The target is a TetR/AcrR family transcriptional regulator from Lactobacillales.

Target sequence: MTKNRRRGDNLETTIYNVALNILERDGYDKTTFAQIAREAKTSRSVLYRRWDTIFELVHDAITHQNMQPNWETVAIDTGSLRGDLIALGEFFQSHGSHMNDEFIHAAVTEFSLGSPTARRIMMQAYRSDLALVNGFVSHAIQRDELQHTPSERVRLLLFEILRYHGILIREPVSQDVVAIVDEIILPAFLAGGRDVK

Starting minibinder: MELNEEGFKELLKKLEFAKEYFKEKKSPLYDLIKDIDEEEFREMFDAFKEVQSNPNVSEGEVFVVSNAFGGLLDIIEQAEKEDKEEKQ

All structures and changes in binding described here are computed predictions, not laboratory measurements.

## Mutant 1

What happens when the binder's fourth helix takes S66V and D74S? Predicted binding is greatly improved, and this mutant becomes the running best. Serine 66 only grazes target V74, whereas valine rests against target W71 and A75, and binder V51 and Q52 now meet W71 too. Position 74 switches its hydrogen bond from target H139 to Q142. Covering the tryptophan with nonpolar atoms plausibly helps, though either change could carry the gain.

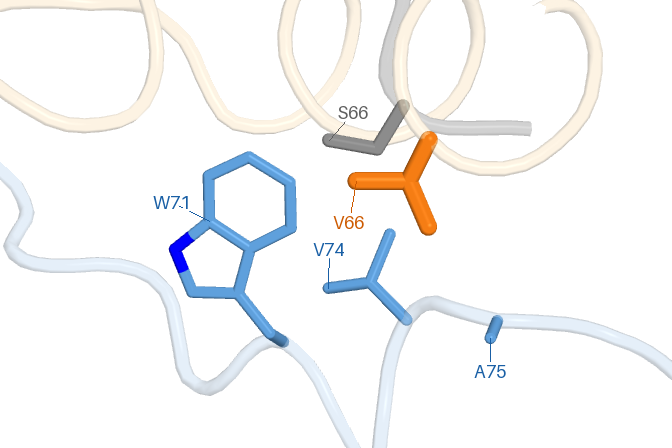
S66V beside target W71, V74 and A75, with the old side chain gray, the new one orange and target residues blue. In every panel, a dashed line is a polar contact in that particular model; only those that persist from model to model count as bonds in the text.

## Mutant 2

How do E59Q, A68L and S74Q fare in the same helix? They are predicted to be severely damaging, leaving no reliable bound arrangement. In the running best, these positions touch target F91, A131 and Q142, respectively. Leucine may be too bulky where alanine faces alanine, but that is an inference.

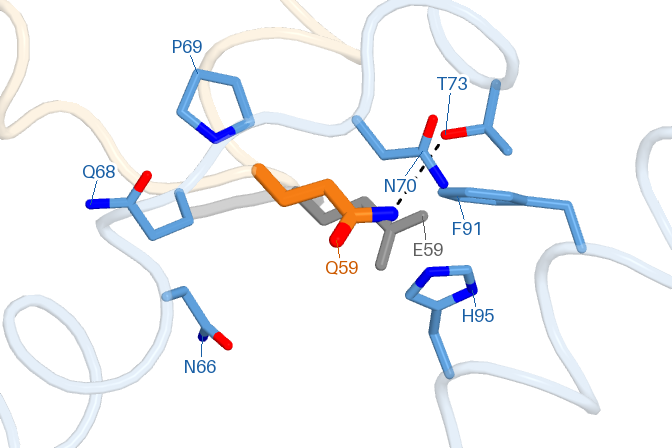
E59Q, with target residues including P69, F91 and H95.

## Mutant 3

What about V62T, V66T and S74D? Predicted binding is reduced. Binder position 62 lets go of target P69 and V74, position 66 trades target W71 and A75 for V74, and aspartate 74 bonds to target H139 again. Binder V51 and Q52 also leave W71. Threonine is shaped like valine but carries a hydroxyl, which probably suits this nonpolar patch less well.

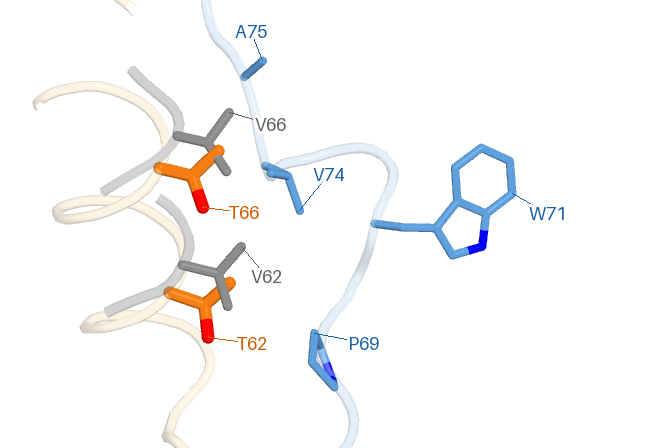
V62T and V66T near target P69, W71, V74 and A75.

## Mutant 4

Where do P28Q, N56E and Q78K lead? This mutant is expected to be a weaker binder. Glutamine 28, in the second helix, adds hydrogen bonds to the backbone of target L146, H148 and T149, and lysine 78 stays against target Q142. Loop position 56, however, gives up target H64 for glancing contacts. Added hydrogen bonds do not guarantee a net gain.

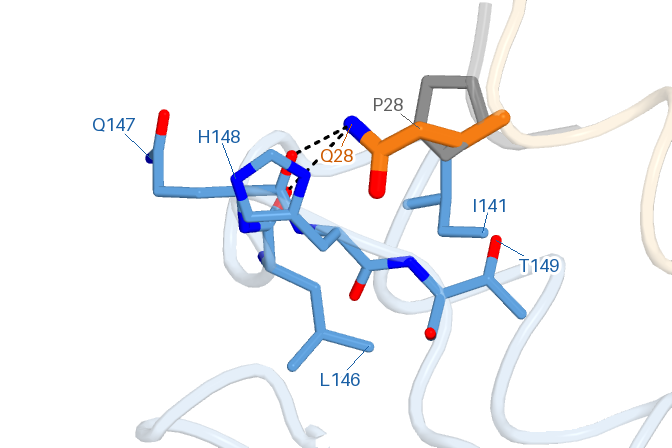
P28Q with target I141 and L146 through T149.

## Mutant 5

What do L32M, S58H and V62W do? They are predicted to weaken binding sharply, and the binder cannot be placed with confidence. In the running best, L32 nestles among target N134, V137, S138 and T149, S58 bonds to the backbone of target T63, and V62 meets target P69 and V74. Longer or bulkier side chains may not fit these sites.

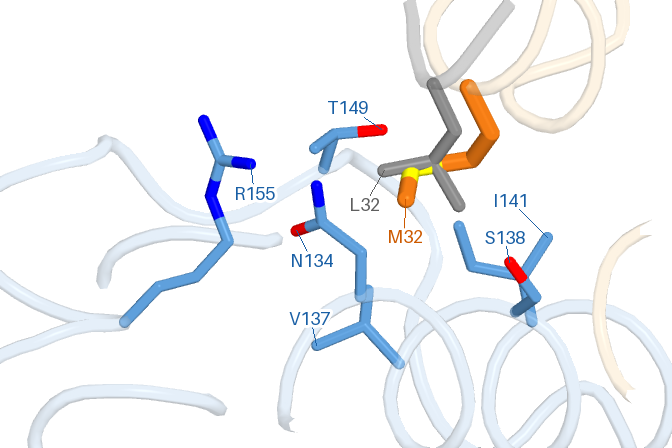
L32M amid target N134, V137, S138 and T149.

## Mutant 6

And D31E, V62K and G71I? The combination is computed to be highly unfavorable, with no trustworthy complex. Binder D31 normally leans on target T149, and G71 lies just within reach of target G135 and S138. Isoleucine could crowd that gap, while lysine 62 would bring charge to a nonpolar patch.

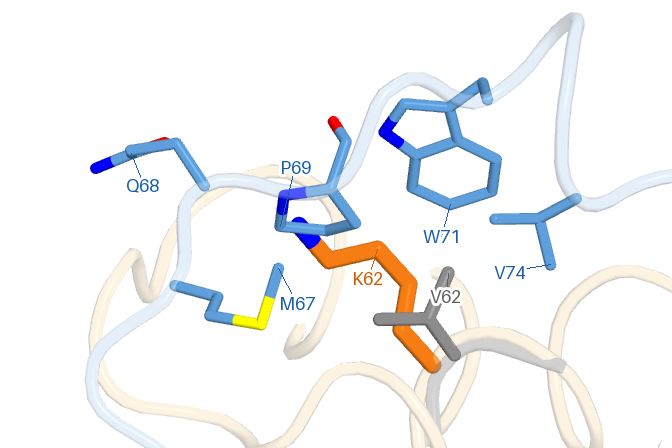
V62K laid onto the earlier design's pose, near target P69, W71 and V74.

## Mutant 7

How does G71I behave alongside L32P and V64M? Predicted binding is again much reduced, and the binder's placement is uncertain. Proline removes the leucine that meets target V137 and may distort the second helix, while methionine lengthens the side chain facing target S128. G71I is now a repeated suspect, though not an isolated one.

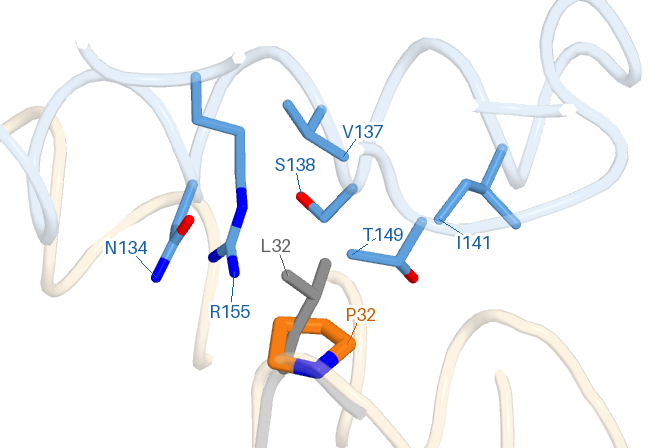
L32P overlaid on the earlier design's pose, with target N134, V137, S138 and T149.

## Mutant 8

What follows from N56L, S58A and V66A? A far weaker binder is expected, with no dependable docking. Alanine 58 lacks the hydroxyl that bonds to target T63, alanine 66 offers target W71 less surface, and leucine replaces the asparagine against target H64. Any of these could contribute.

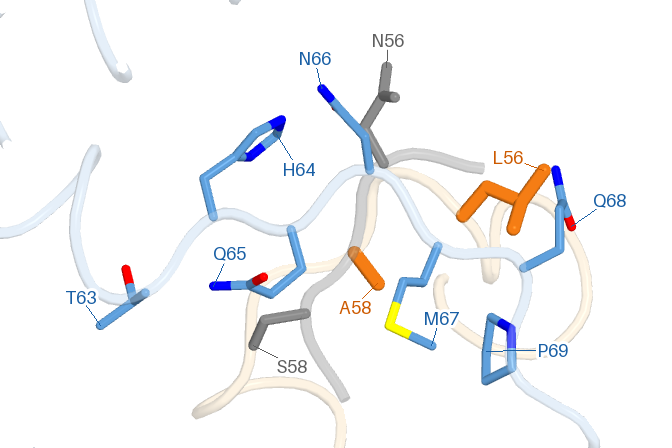
N56L and S58A laid onto the earlier design's pose, along target T63 through P69.

## Mutant 9

What is the effect of P28L, L32E and N56D? They are predicted to be very damaging, and no clear binding mode emerges. Binder P28 ordinarily sits against target I141, Q147 and H148, and N56 against target H64. Glutamate 32 is a plausible culprit, since it puts a charge where leucine covers target V137.

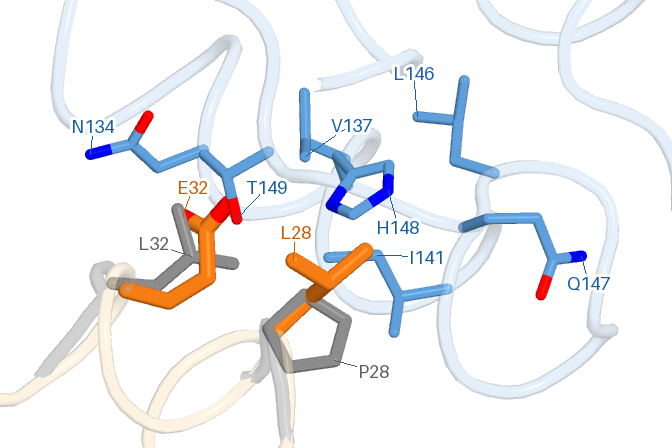
L32E and P28L on the earlier design's pose, with target V137, I141, H148 and T149.

## Mutant 10

How about Q52R, G60M and G70R? These changes are predicted to strengthen binding, and all are carried into the running best. The glycines offer little or no contact, but methionine 60 lies against target F91 and arginine 70 reaches target A75. Arginine 52 keeps the contact with target W71. Filling unused space probably helps, and flexible, nonpolar methionine suits an aromatic neighbor.

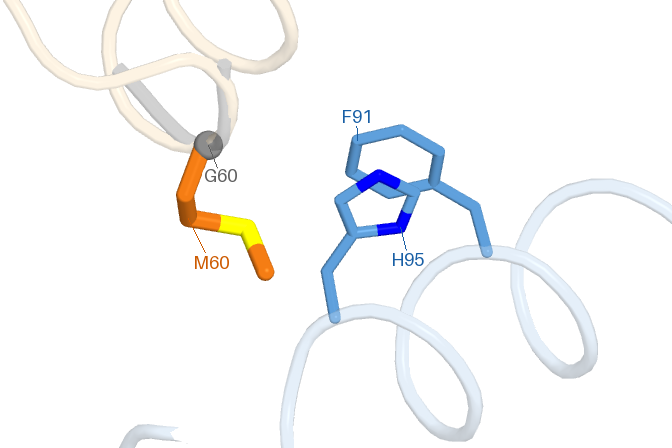
G60M beside target F91 and H95.

## Mutant 11

What comes of R52L, S58M and N67D? Predicted binding is greatly reduced, with no credible complex to inspect. In the running best, R52 meets target W71, S58 skims target T63 and Q65, and N67 hydrogen-bonds to the backbone of target V74 and I76. Asparagine's amide both donates and accepts, whereas aspartate only accepts, so that pairing may break.

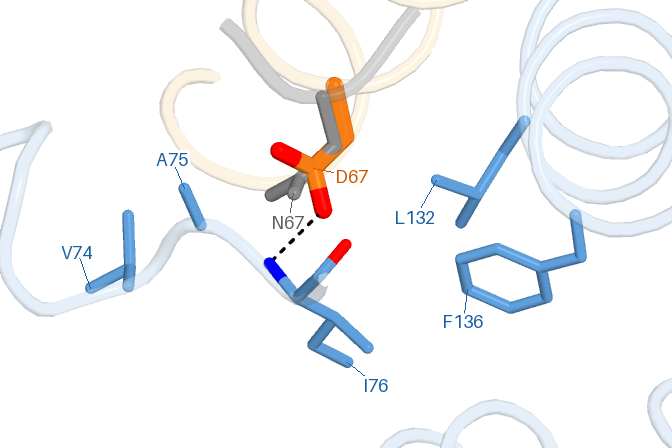
N67D with target V74, A75, I76, L132 and F136.

## Mutant 12

What if the changes are R52M, V62L and N67K? They too are computed to be strongly unfavorable, leaving the bound position unresolved. Lysine can donate hydrogen bonds but cannot mimic the amide, which fits a need for asparagine. Still, binder positions 52 and 62 both touch target W71 in the running best and may share the blame.

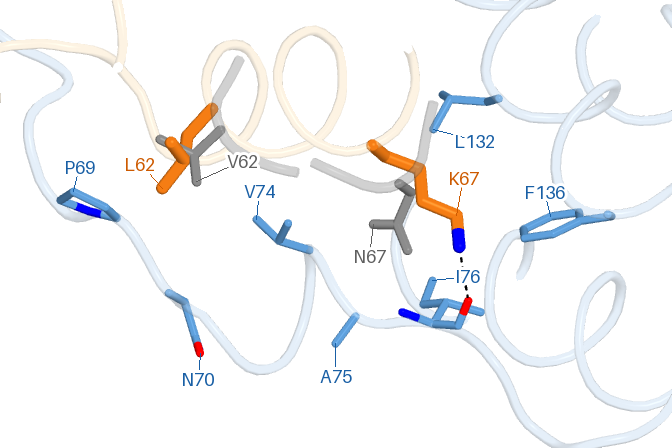
N67K and V62L near target P69, V74, I76 and L132.

## Mutant 13

How do R52N and S74D compare with the running best? The pair is predicted to weaken binding. The shorter asparagine only brushes target W71, and aspartate moves the hydrogen bond from target Q142 to H139. Every comparison of aspartate with serine at position 74 has favored the serine design, though always with other changes present.

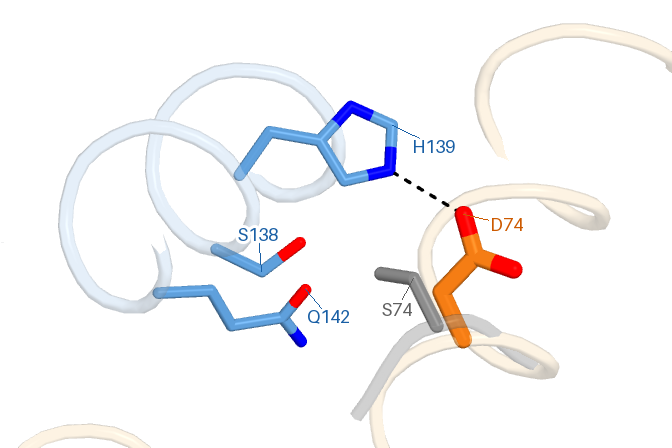
S74D beside target S138, H139 and Q142.

## Mutant 14

What do L29V and Q78M bring? Predicted binding is reduced. Leucine 29 spans target S138, I141 and Q142, while valine reaches only I141. Methionine 78 keeps target Q142 and adds S138, and other contacts shift in both directions. The lost reach at position 29 is a likely cost.

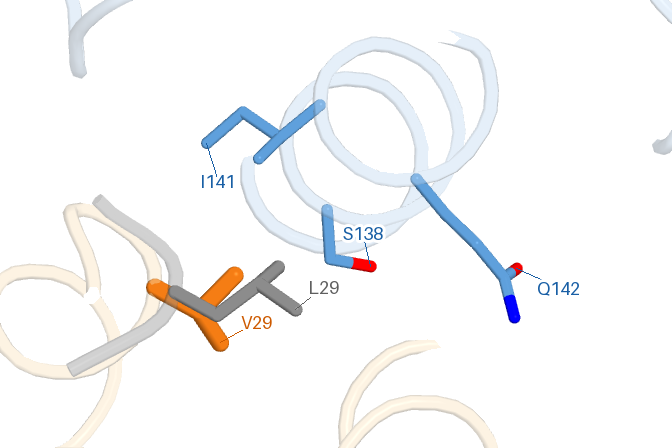
L29V with target S138, I141 and Q142.

## Mutant 15

And L29V together with V57L and R70V? This set is computed to be unfavorable. Valine 29 again holds only target I141, valine 70 scarcely reaches target A75, and position 57 stays marginal. Gains elsewhere, including a salt bridge from binder E43 to target R127, apparently do not make up for the shortened side chains.

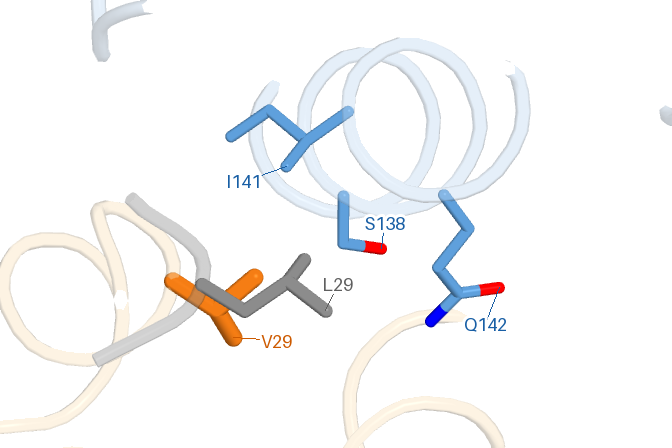
L29V in this mutant, facing target S138, I141 and Q142.

## Mutant 16

What happens with P28H, S58F and F63L? A much weaker binder is expected, one with no convincing placement. In the running best, F63 sits among target V74, I76, L88, F91 and L132, a hydrophobic pocket that leucine may underfill. The larger rings introduced near target H148 and Q65 could also interfere.

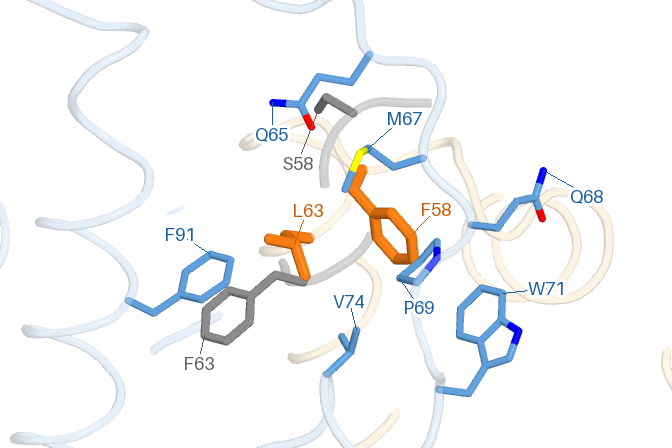
F63L and S58F laid onto the earlier design's pose, with target Q65, M67, V74 and F91.

## Mutant 17

What do the tyrosines of L29Y, E40Y and E50Y do? They are predicted to be advantageous, giving a new running best. Tyrosine 29 retains leucine's contacts and adds a hydrogen bond to the backbone of target Q142. Unlike the glutamate before it, tyrosine 40 lies against target R127 and bonds to its backbone, while binder E43 forms a salt bridge with that arginine. A ring tipped with a hydroxyl seems useful at both sites. Position 50 makes no lasting contact before or after, so contacts do not explain any part it plays.

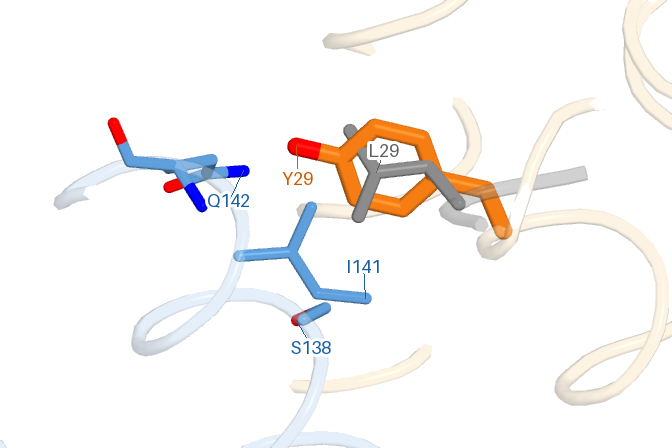
L29Y beside target S138, I141 and Q142.

## What this target wants

Mutant 17 is the best overall and is predicted to bind far more strongly than the starting design. It carries L29Y, E40Y, E50Y, Q52R, G60M, S66V, G70R and D74S.

Final sequence: MELNEEGFKELLKKLEFAKEYFKEKKSPYYDLIKDIDEEYFREMFDAFKYVRSNPNVSEMEVFVVVNAFRGLLSIIEQAEKEDKEEKQ

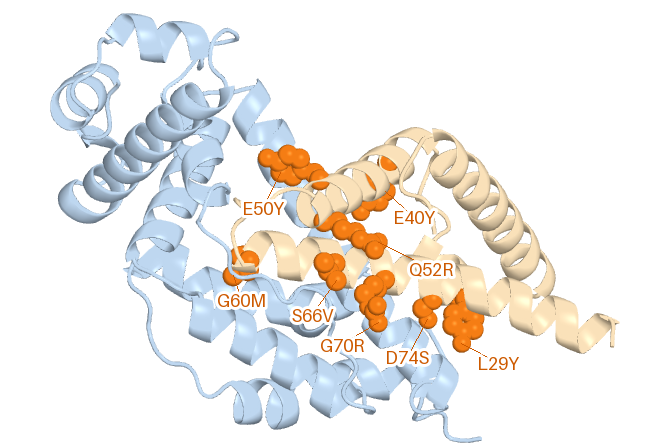
The whole final complex, with the target pale blue, the binder pale orange and side chains that differ from the start as orange spheres.

Because the changes come in groups, preferences at single positions are inferences. Along the binder's fourth helix, the predictions favor a nonpolar face: M60 against target F91 and F92, F63 in the hydrophobic pocket, and valines at 62 and 66 over the patch around target W71 and V74. Polar partners complete it, with N67 bonding to the target backbone, S74 to target H139 and Q142, and Q78 to target Q142.

Around this core, they favor P28 near target H148, L32 against target V137, and long side chains at binder positions 29, 40, 52 and 70, reaching target Q142, R127, W71 and A75, respectively. The binder's loop from 55 to 58 pairs backbone to backbone with target T63, Q65 and M67.

The predictions argue against polar groups at binder positions 32, 62 and 66, charge at 67, aspartate at 74, shorter side chains at 29, 52 and 63, and added bulk at 58, 68 and 71.